A phenylalanine on a β-strand is the only aromatic residue in the site considered here, on the FeoA-like domain-containing ferrous iron transporter protein of Alphaproteobacteria. The binder is an antibody Fv. All structures are computed, and changes in binding reflect how a prediction model rates each interface, not measurements.

Target: MRLTDLPLRQPAFVETIDWESLSSVEGQRLREFGLCEGASVEALHHGGLLGRGPLAVKIGRMTIAMRRTHAAAVEVSTGPQEAQA

Starting Fv: VH: EVQLQESGPSLVKPSQTLSLTCSVTGDSVGNVLQSWIRKFPGNKLEYMGYIDNAENTRYHPSLKSRISITRDTSKNQYYLQLNSVTTEDTATYYCARYWGYYWGQGTSVTVSS VL: DIVLTQSPATLSVTPGDSVSLSCRASQSISSKLHWYQQKSHESPRLLIKYASTLMSGIPSRFSGSGSGTDFTLSINSVETEDFGMYFCQQQNILPLTFGGGTKLEIK

In silico complex, binder last:
Amino acid sequence: MRLTDLPLRQPAFVETIDWESLSSVEGQRLREFGLCEGASVEALHHGGLLGRGPLAVKIGRMTIAMRRTHAAAVEVSTGPQEAQA
Amino acid sequence: EVQLQESGPSLVKPSQTLSLTCSVTGDSVGNVLQSWIRKFPGNKLEYMGYIDNAENTRYHPSLKSRISITRDTSKNQYYLQLNSVTTEDTATYYCARYWGYYWGQGTSVTVSS
Amino acid sequence: DIVLTQSPATLSVTPGDSVSLSCRASQSISSKLHWYQQKSHESPRLLIKYASTLMSGIPSRFSGSGSGTDFTLSINSVETEDFGMYFCQQQNILPLTFGGGTKLEIK
């Protein structure tokens, strides 16, 4: 699923990133904040009115603001669950 | 190109601690989830555990009392420590990226008197 | 723990045959199943992630299907380089577990 479709506060992991849909400057910025295949991510909240502003995304231990068009370039999957007791 | 290479002793005595190193080239250790997996004689695979890019760890329940997975980002390495080994810990040990998406070459470890 | 049962344990075929390898989970793992190939003296190689997604660089004769508890790896027209061990792995519920493997060998 795309990072934009991930339910808020649902931990996930990056499967693929469409780097070609990002500008080289923005791609470099996201890499510097640790966005890569296999990184843990979590969408925390939407910014702006009606949730149309940037998405607050936790990458590992860092939180950054991502434009929704950039978050749509990131495919994610949920990690494994704890076993039910 | 990312490469993973395991290193450590090939022979360990029972009750000792097994310590293995995974050296990563071509990418940062701290950027991705990394795993340890072992293959027993007879082709049985066991997922031992992982450390993620936030340094959260998860271990197989049967190993939880004696396993530790750590990393050193300044050396691009991560480590497996397995305490109190027995002959049942004889296996080929692999480090891997993600859930097992990319594997190192493996290192054979024998636990014997 | 989730038990993955692979069948058959050994599959003897002639190059050019098409084959299917089964992996059955003891409870639903959704589509969080991965297939690996391991040839003699090599490390495992991921062929298919999430039941059906073919990894880059893997020949298109490999395909995967299934969800829930029943999963299949298919090889259309087996080639000589395809002989070796095949493992399934579930990634849905901790601890992560592997199947016992299927040996694909020349008849």
């Amino acid at each position: 699923m795309r990072l934009t479709d991930l339910p808020l506060r649902q931990p996930a992991f990056v499967e693929t990133i469409d780097w070609e849909s990002l500008s080289s400057v923005e791609g470099q910025r996201l890499r510097e904040f640790g966005l890569c295949e296999g990184a843990s991510v979590e969408a925390l909240h939407h910014g702006g009115l009606l949730g149309r502003g940037p998405l607050a995304v936790k990458i590992g231990r860092m939180t950054i603001a991502m434009r929704r068009t950039h978050a749509a370039a990131v495919e994610v999957s949920t990690g494994p669950q704890e076993a039910q007791a | 190109e990312v490469q993973l290479q395991e290193s450590g002793p090939s022979l360990v005595k029972p009750s000792q601690t097994l310590s293995l190193t995974c050296s990563v080239t071509g990418d940062s250790v701290g950027n991705v989830l990394q795993s340890w997996i072992r293959k027993f004689p007879g082709n049985k695979l066991e997922y031992m555990g992982y450390i993620d890019n936030a340094e959260n760890t998860r271990y197989h329940p049967s190993l939880k009392s004696r396993i530790s997975i750590t990393r050193d980002t300044s050396k691009n390495q991560y480590y497996l420590q397995l305490n109190s080994v027995t002959t049942e810990d004889t296996a080929t040990y692999y480090c891997a990226r993600y859930w097992g998406y990319y594997w190192g070459q493996g290192t054979s470890v024998t636990v014997s008197s | 723990d989730i038990v993955l049962t692979q069948s058959p344990a050994t599959l003897s075929v002639t190059p050019g045959d098409s084959v299917s390898l089964s992996c059955r989970a003891s409870q639903s793992i959704s589509s969080k199943l991965h297939w690996y190939q391991q040839k003699s003296h090599e490390s495992p190689r991921l062929l298919i992630k999430y039941a059906s997604t073919l990894m880059s660089g893997i020949p298109s004769r490999f395909s995967g299907s299934g969800s829930g508890t029943d999963f299949t790896l298919s090889i259309n027209s087996v080639e000589t380089e395809d002989f070796g061990m095949y493992f399934c792995q579930q990634q849905n519920i901790l601890p992560l577990t592997f199947g016992g493997g299927t040996k694909l060998e020349i008849k």

Numbering is sequential along each chain. Binder residues are marked VH or VL, and unmarked residues belong to the target. The template is the best design so far, initially the starting Fv, in which VH Leu33 and VH Trp99 rest against Phe13, both chains meet Glu15, and VL CDR-L3 follows the segment from Pro80 to Ala83.

Against the template, the VH N53R variant loses heavily on predicted affinity. In CDR-H2, VH Asn53 hydrogen-bonds to the backbone and side chain of Ser40, whereas arginine merely lies against Ala39 and Ser40. Its polar end probably reaches too far to replace those bonds.

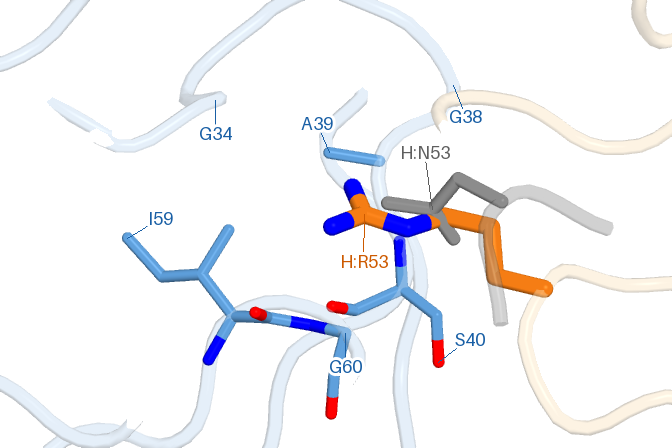
VH N53R beside Ala39 and Ser40, with the old side chain gray, the new one orange and target residues blue. Throughout, dashed lines are the polar contacts of just the one model drawn; some don't hold up in repeat predictions, and the text doesn't count them.

The complex bearing VH N53L, VL N92E and VL L94D is likely looser than the template's. VH Leu53 touches Ser40 and Gly60 but has no polar group for the serine. VL Glu92 adds a hydrogen bond to Gln81, while VL Asp94 gives up packing against Gln81 and Glu82. The lost Ser40 bonds are a plausible cause, though not an isolated one.

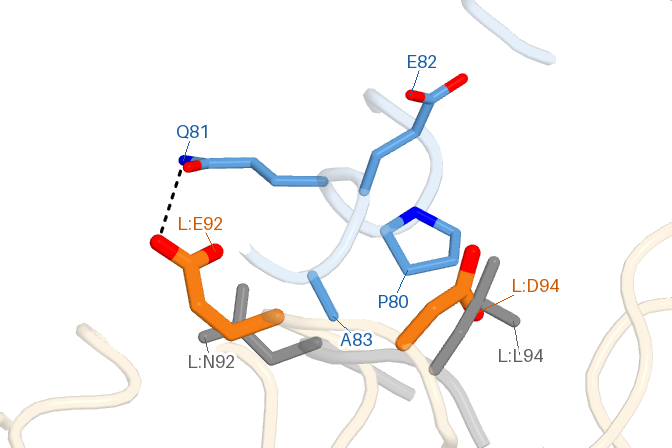
VL L94D and VL N92E along Pro80 to Ala83.

Combining VH N31H, VH N53V and VL K49T likely loses on binding by a wide margin. VH His31, in CDR-H1, gains a hydrogen bond to the Gly34 backbone. However, VH Val53 forfeits the Ser40 bonds, and VL Thr49, in the framework, cannot replace the lysine's salt bridge to Glu15. These polar losses appear to outweigh the gain.

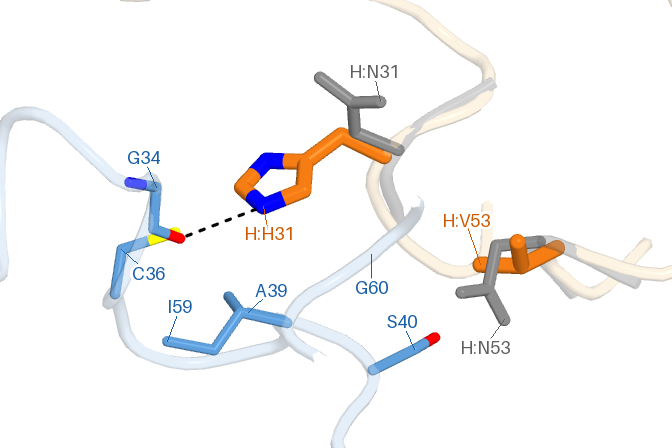
VH N31H and VH N53V near Gly34 and Ser40, with the old binder superimposed on the new pose.

Once VH Y98F is introduced, the modelled interaction strengthens. The CDR-H3 tyrosine hydrogen-bonds to the Glu37 backbone and leans on Glu37 and Gly38; phenylalanine keeps Gly38 and meets Phe13 instead. Contact between nonpolar rings may be worth more here than the hydroxyl's bond. This variant becomes the template.

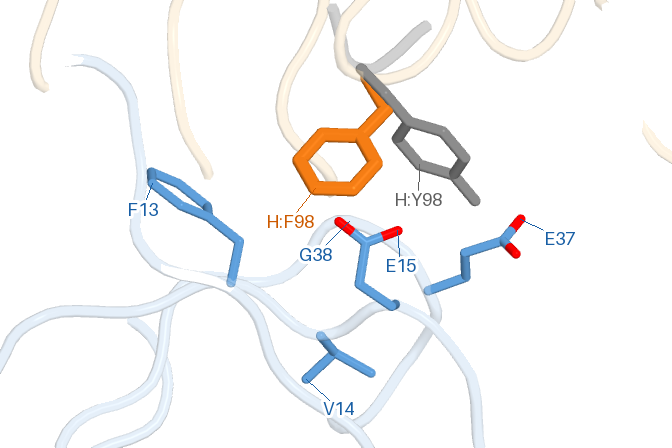
VH Y98F among Phe13, Glu37 and Gly38.

The VL L94N substitution is predicted to be roughly neutral for affinity. Asparagine retains the Pro80 contact and the backbone bond to Gln81, and exchanges packing against Gln81 and Glu82 for a hydrogen bond to Glu82. The trade seems even, and leucine stays.

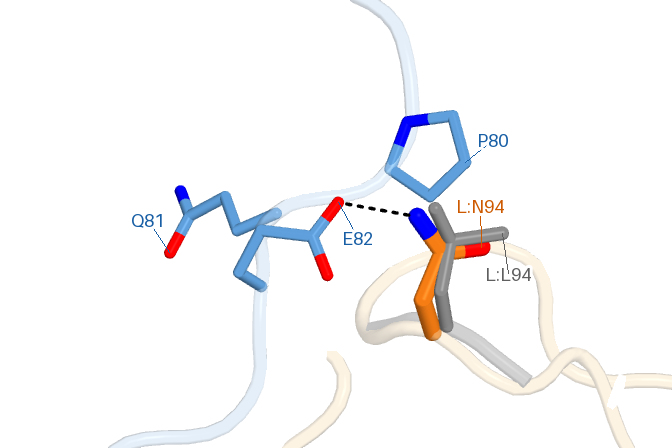
VL L94N beside Pro80, Gln81 and Glu82.

If VL K49R is made, binding is likely to be comparable. Arginine preserves the Glu15 salt bridge and adds a hydrogen bond to that residue's backbone. Either positive side chain apparently suffices, and the template keeps lysine.

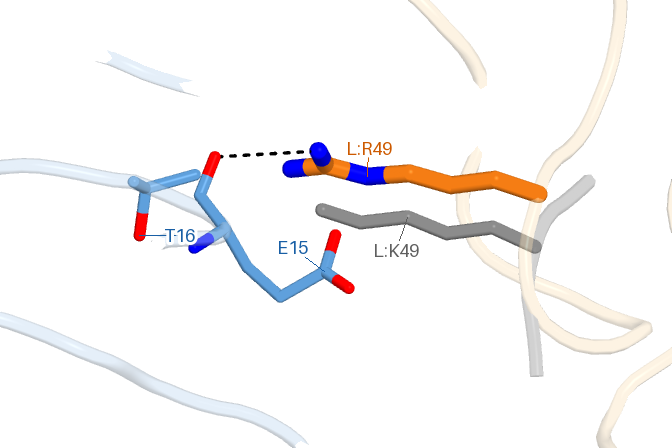
VL K49R beside Glu15 and Thr16.

The VH Y101G variant loses to the template on predicted affinity. This CDR-H3 tyrosine lies against Glu15 and hydrogen-bonds to it, while glycine makes no lasting contact. Removing the side chain deprives the carboxylate of a partner and may also loosen the loop.

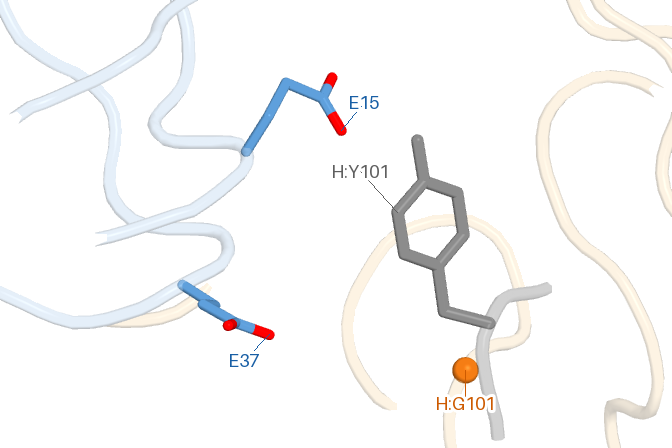
VH Y101G near Glu15 and Glu37.

With VH E55D, VH F98N and VL I93Q, the complex is likely about as tight as before. VH Asp55 forms a salt bridge to Arg61, which the glutamate only grazes, but VH Asn98 loses Phe13. VL Gln93 still meets Ala83, while VL Lys32 releases the backbone of Thr78 and Gly79. Gains and losses may cancel, and the template stands.

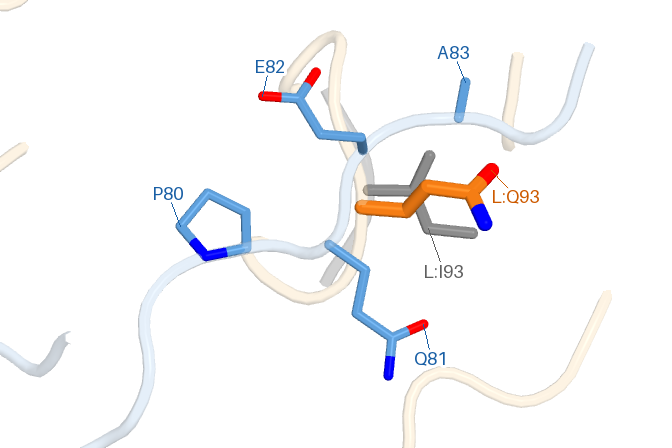
VL I93Q along Pro80 to Ala83.

Together, VH L33P, VH A54L and VL Y50L likely lose on binding. VH Pro33 still touches Phe13 but, having no amide hydrogen, lacks the leucine's backbone bond to Gly38. VH Leu54 loses the contact with Gly60 and the bond to Arg61, and neighbouring VH Asn53 lets go of the Ser40 backbone. In CDR-L2, VL Leu50 touches Glu15 and Ser77 without the tyrosine's hydrogen bonds. New bonds elsewhere apparently fail to compensate.

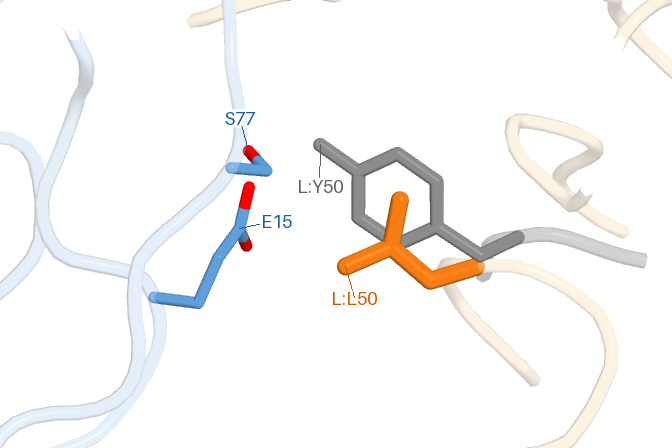
VL Y50L beside Glu15 and Ser77.

Once VL L96K is introduced, the predicted interaction persists largely unaltered. Lysine rests on Pro80 as leucine does, presumably through its methylene groups. VH Phe98 gains contact with Val14 and VL Gln91 with Pro80, perhaps offsetting the bonds VL Lys32 loses to Thr78 and Gly79. Leucine is retained.

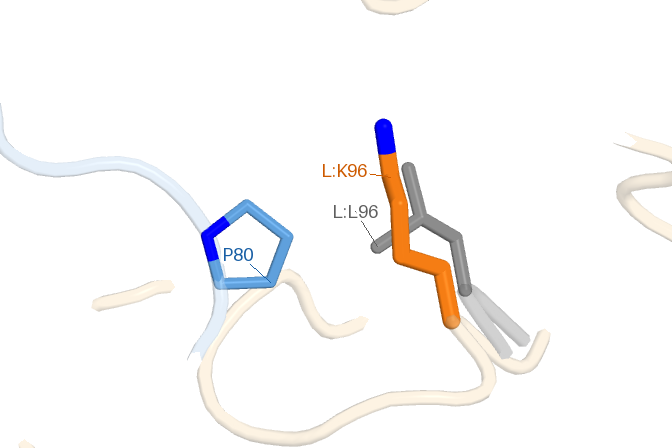
VL L96K beside Pro80.

The VL I93T substitution is essentially neutral for computed affinity and is not carried forward. Threonine meets Ala83 as isoleucine does, suggesting that this contact needs no large hydrophobic group. VL Leu94 slips off Glu82 without evident cost.

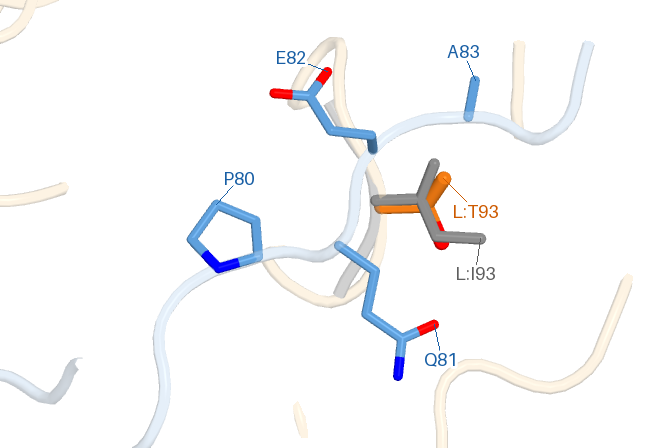
VL I93T near Glu82 and Ala83.

If VH N53D, VL L94Y and VL L96F are made, binding is likely to be poorer. VH Asp53 preserves the Ser40 hydrogen bonds. The new rings each touch Pro80, but VL Tyr94 loses packing against Gln81 and Glu82, and VL Lys32 loses its bond to the Thr78 backbone. Crowding in CDR-L3 is one possible explanation.

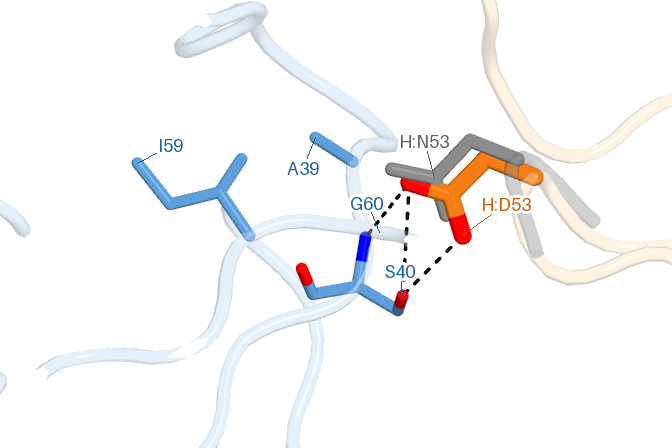
VH N53D beside Ala39, Ser40 and Gly60.

Against the template, the variant with VH V32T, VH N53D and VL K32Y wins on predicted affinity. VH Thr32 sits on Gly38 as valine does, and VH Asp53 again holds Ser40. In CDR-L1, VL Tyr32 bonds to the Thr78 side chain but drops the lysine's bonds to the target backbone. These contacts do not explain the gain, and no single substitution can be credited. All three enter the template.

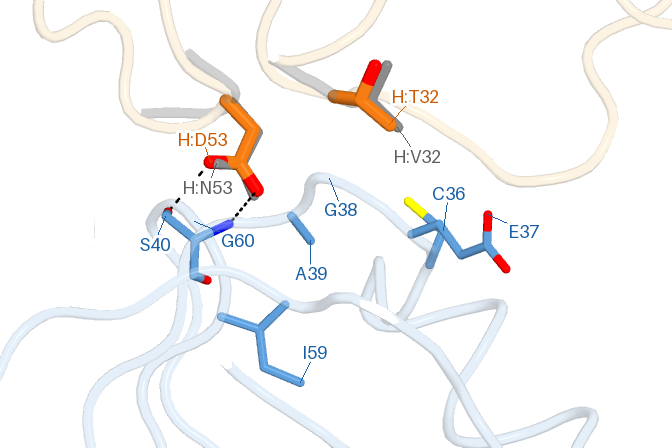
VH N53D and VH V32T near Gly38, Ala39 and Ser40.

The complex bearing VL Q91D, VL N92Y and VL L94N is likely much looser than the new template's. Backbone bonds to Gln81 survive, and VL Tyr92 gains packing there as VL Asn94 loses it at Gln81 and Glu82. VL Asp91, like the glutamine, only brushes the target. Since VL L94N alone is tolerated in the earlier template, suspicion falls on the other substitutions or the combination, though the contacts reveal no clear cause.

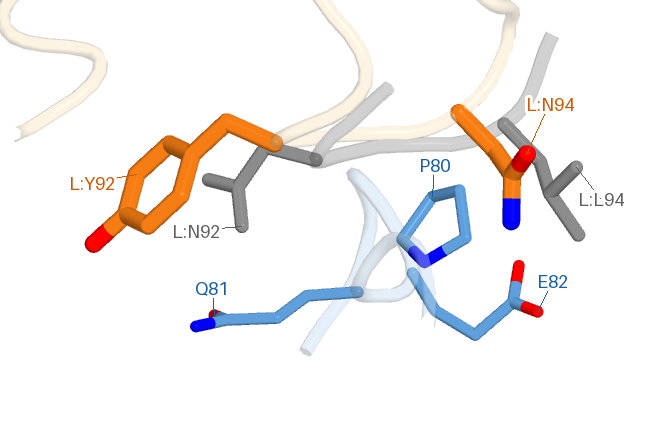
VL L94N and VL N92Y beside Pro80, Gln81 and Glu82.

Against the template, VH W99F likely loses on binding. Phenylalanine still spans Phe13 and Pro80 from CDR-H3, but adjacent VH Phe98 loses contact with Glu15. The larger indole probably fills this space better and supports its neighbour.

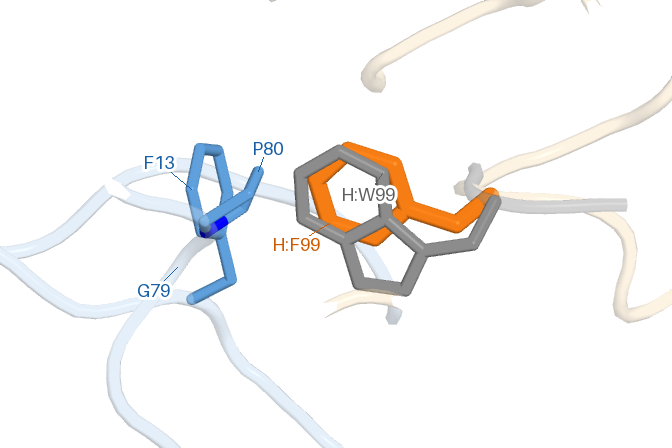
VH W99F among Phe13, Gly79 and Pro80.

The best design overall carries VH V32T, VH N53D, VH Y98F and VL K32Y. Its interface is modelled with confidence, and it is predicted to bind far better than the starting Fv.

Final Fv: VH: EVQLQESGPSLVKPSQTLSLTCSVTGDSVGNTLQSWIRKFPGNKLEYMGYIDDAENTRYHPSLKSRISITRDTSKNQYYLQLNSVTTEDTATYYCARFWGYYWGQGTSVTVSS VL: DIVLTQSPATLSVTPGDSVSLSCRASQSISSYLHWYQQKSHESPRLLIKYASTLMSGIPSRFSGSGSGTDFTLSINSVETEDFGMYFCQQQNILPLTFGGGTKLEIK

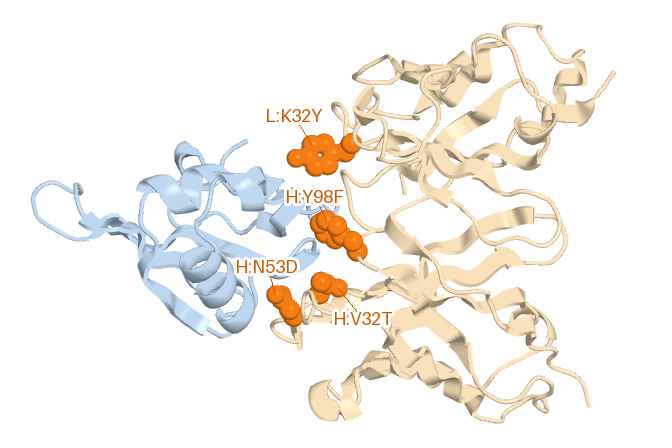
The final complex, with the target pale blue, the binder pale orange and side chains that differ from the start as orange spheres.

For this target, the predictions favor a nonpolar centre flanked by polar partners. Phe13 and Pro80 are best served by phenylalanine at VH 98 and tryptophan at VH 99. Ser40 suits a short hydrogen-bonding residue at VH 53, either asparagine or aspartate, the latter faring best alongside VH Thr32 and VL Tyr32. Glu15 is met by VH Tyr101, VL Tyr50 and a positive residue at VL 49, and the better designs keep backbone bonds from VH 33 to Gly38 and from CDR-L3 to Gln81. VL 93, 94 and 96 each tolerate a polar replacement. The predictions argue against long or nonpolar residues at VH 53, smaller side chains at VH 99 or 101 and, less certainly, stripping Glu15 of its VL partners or changing several CDR-L3 positions at once.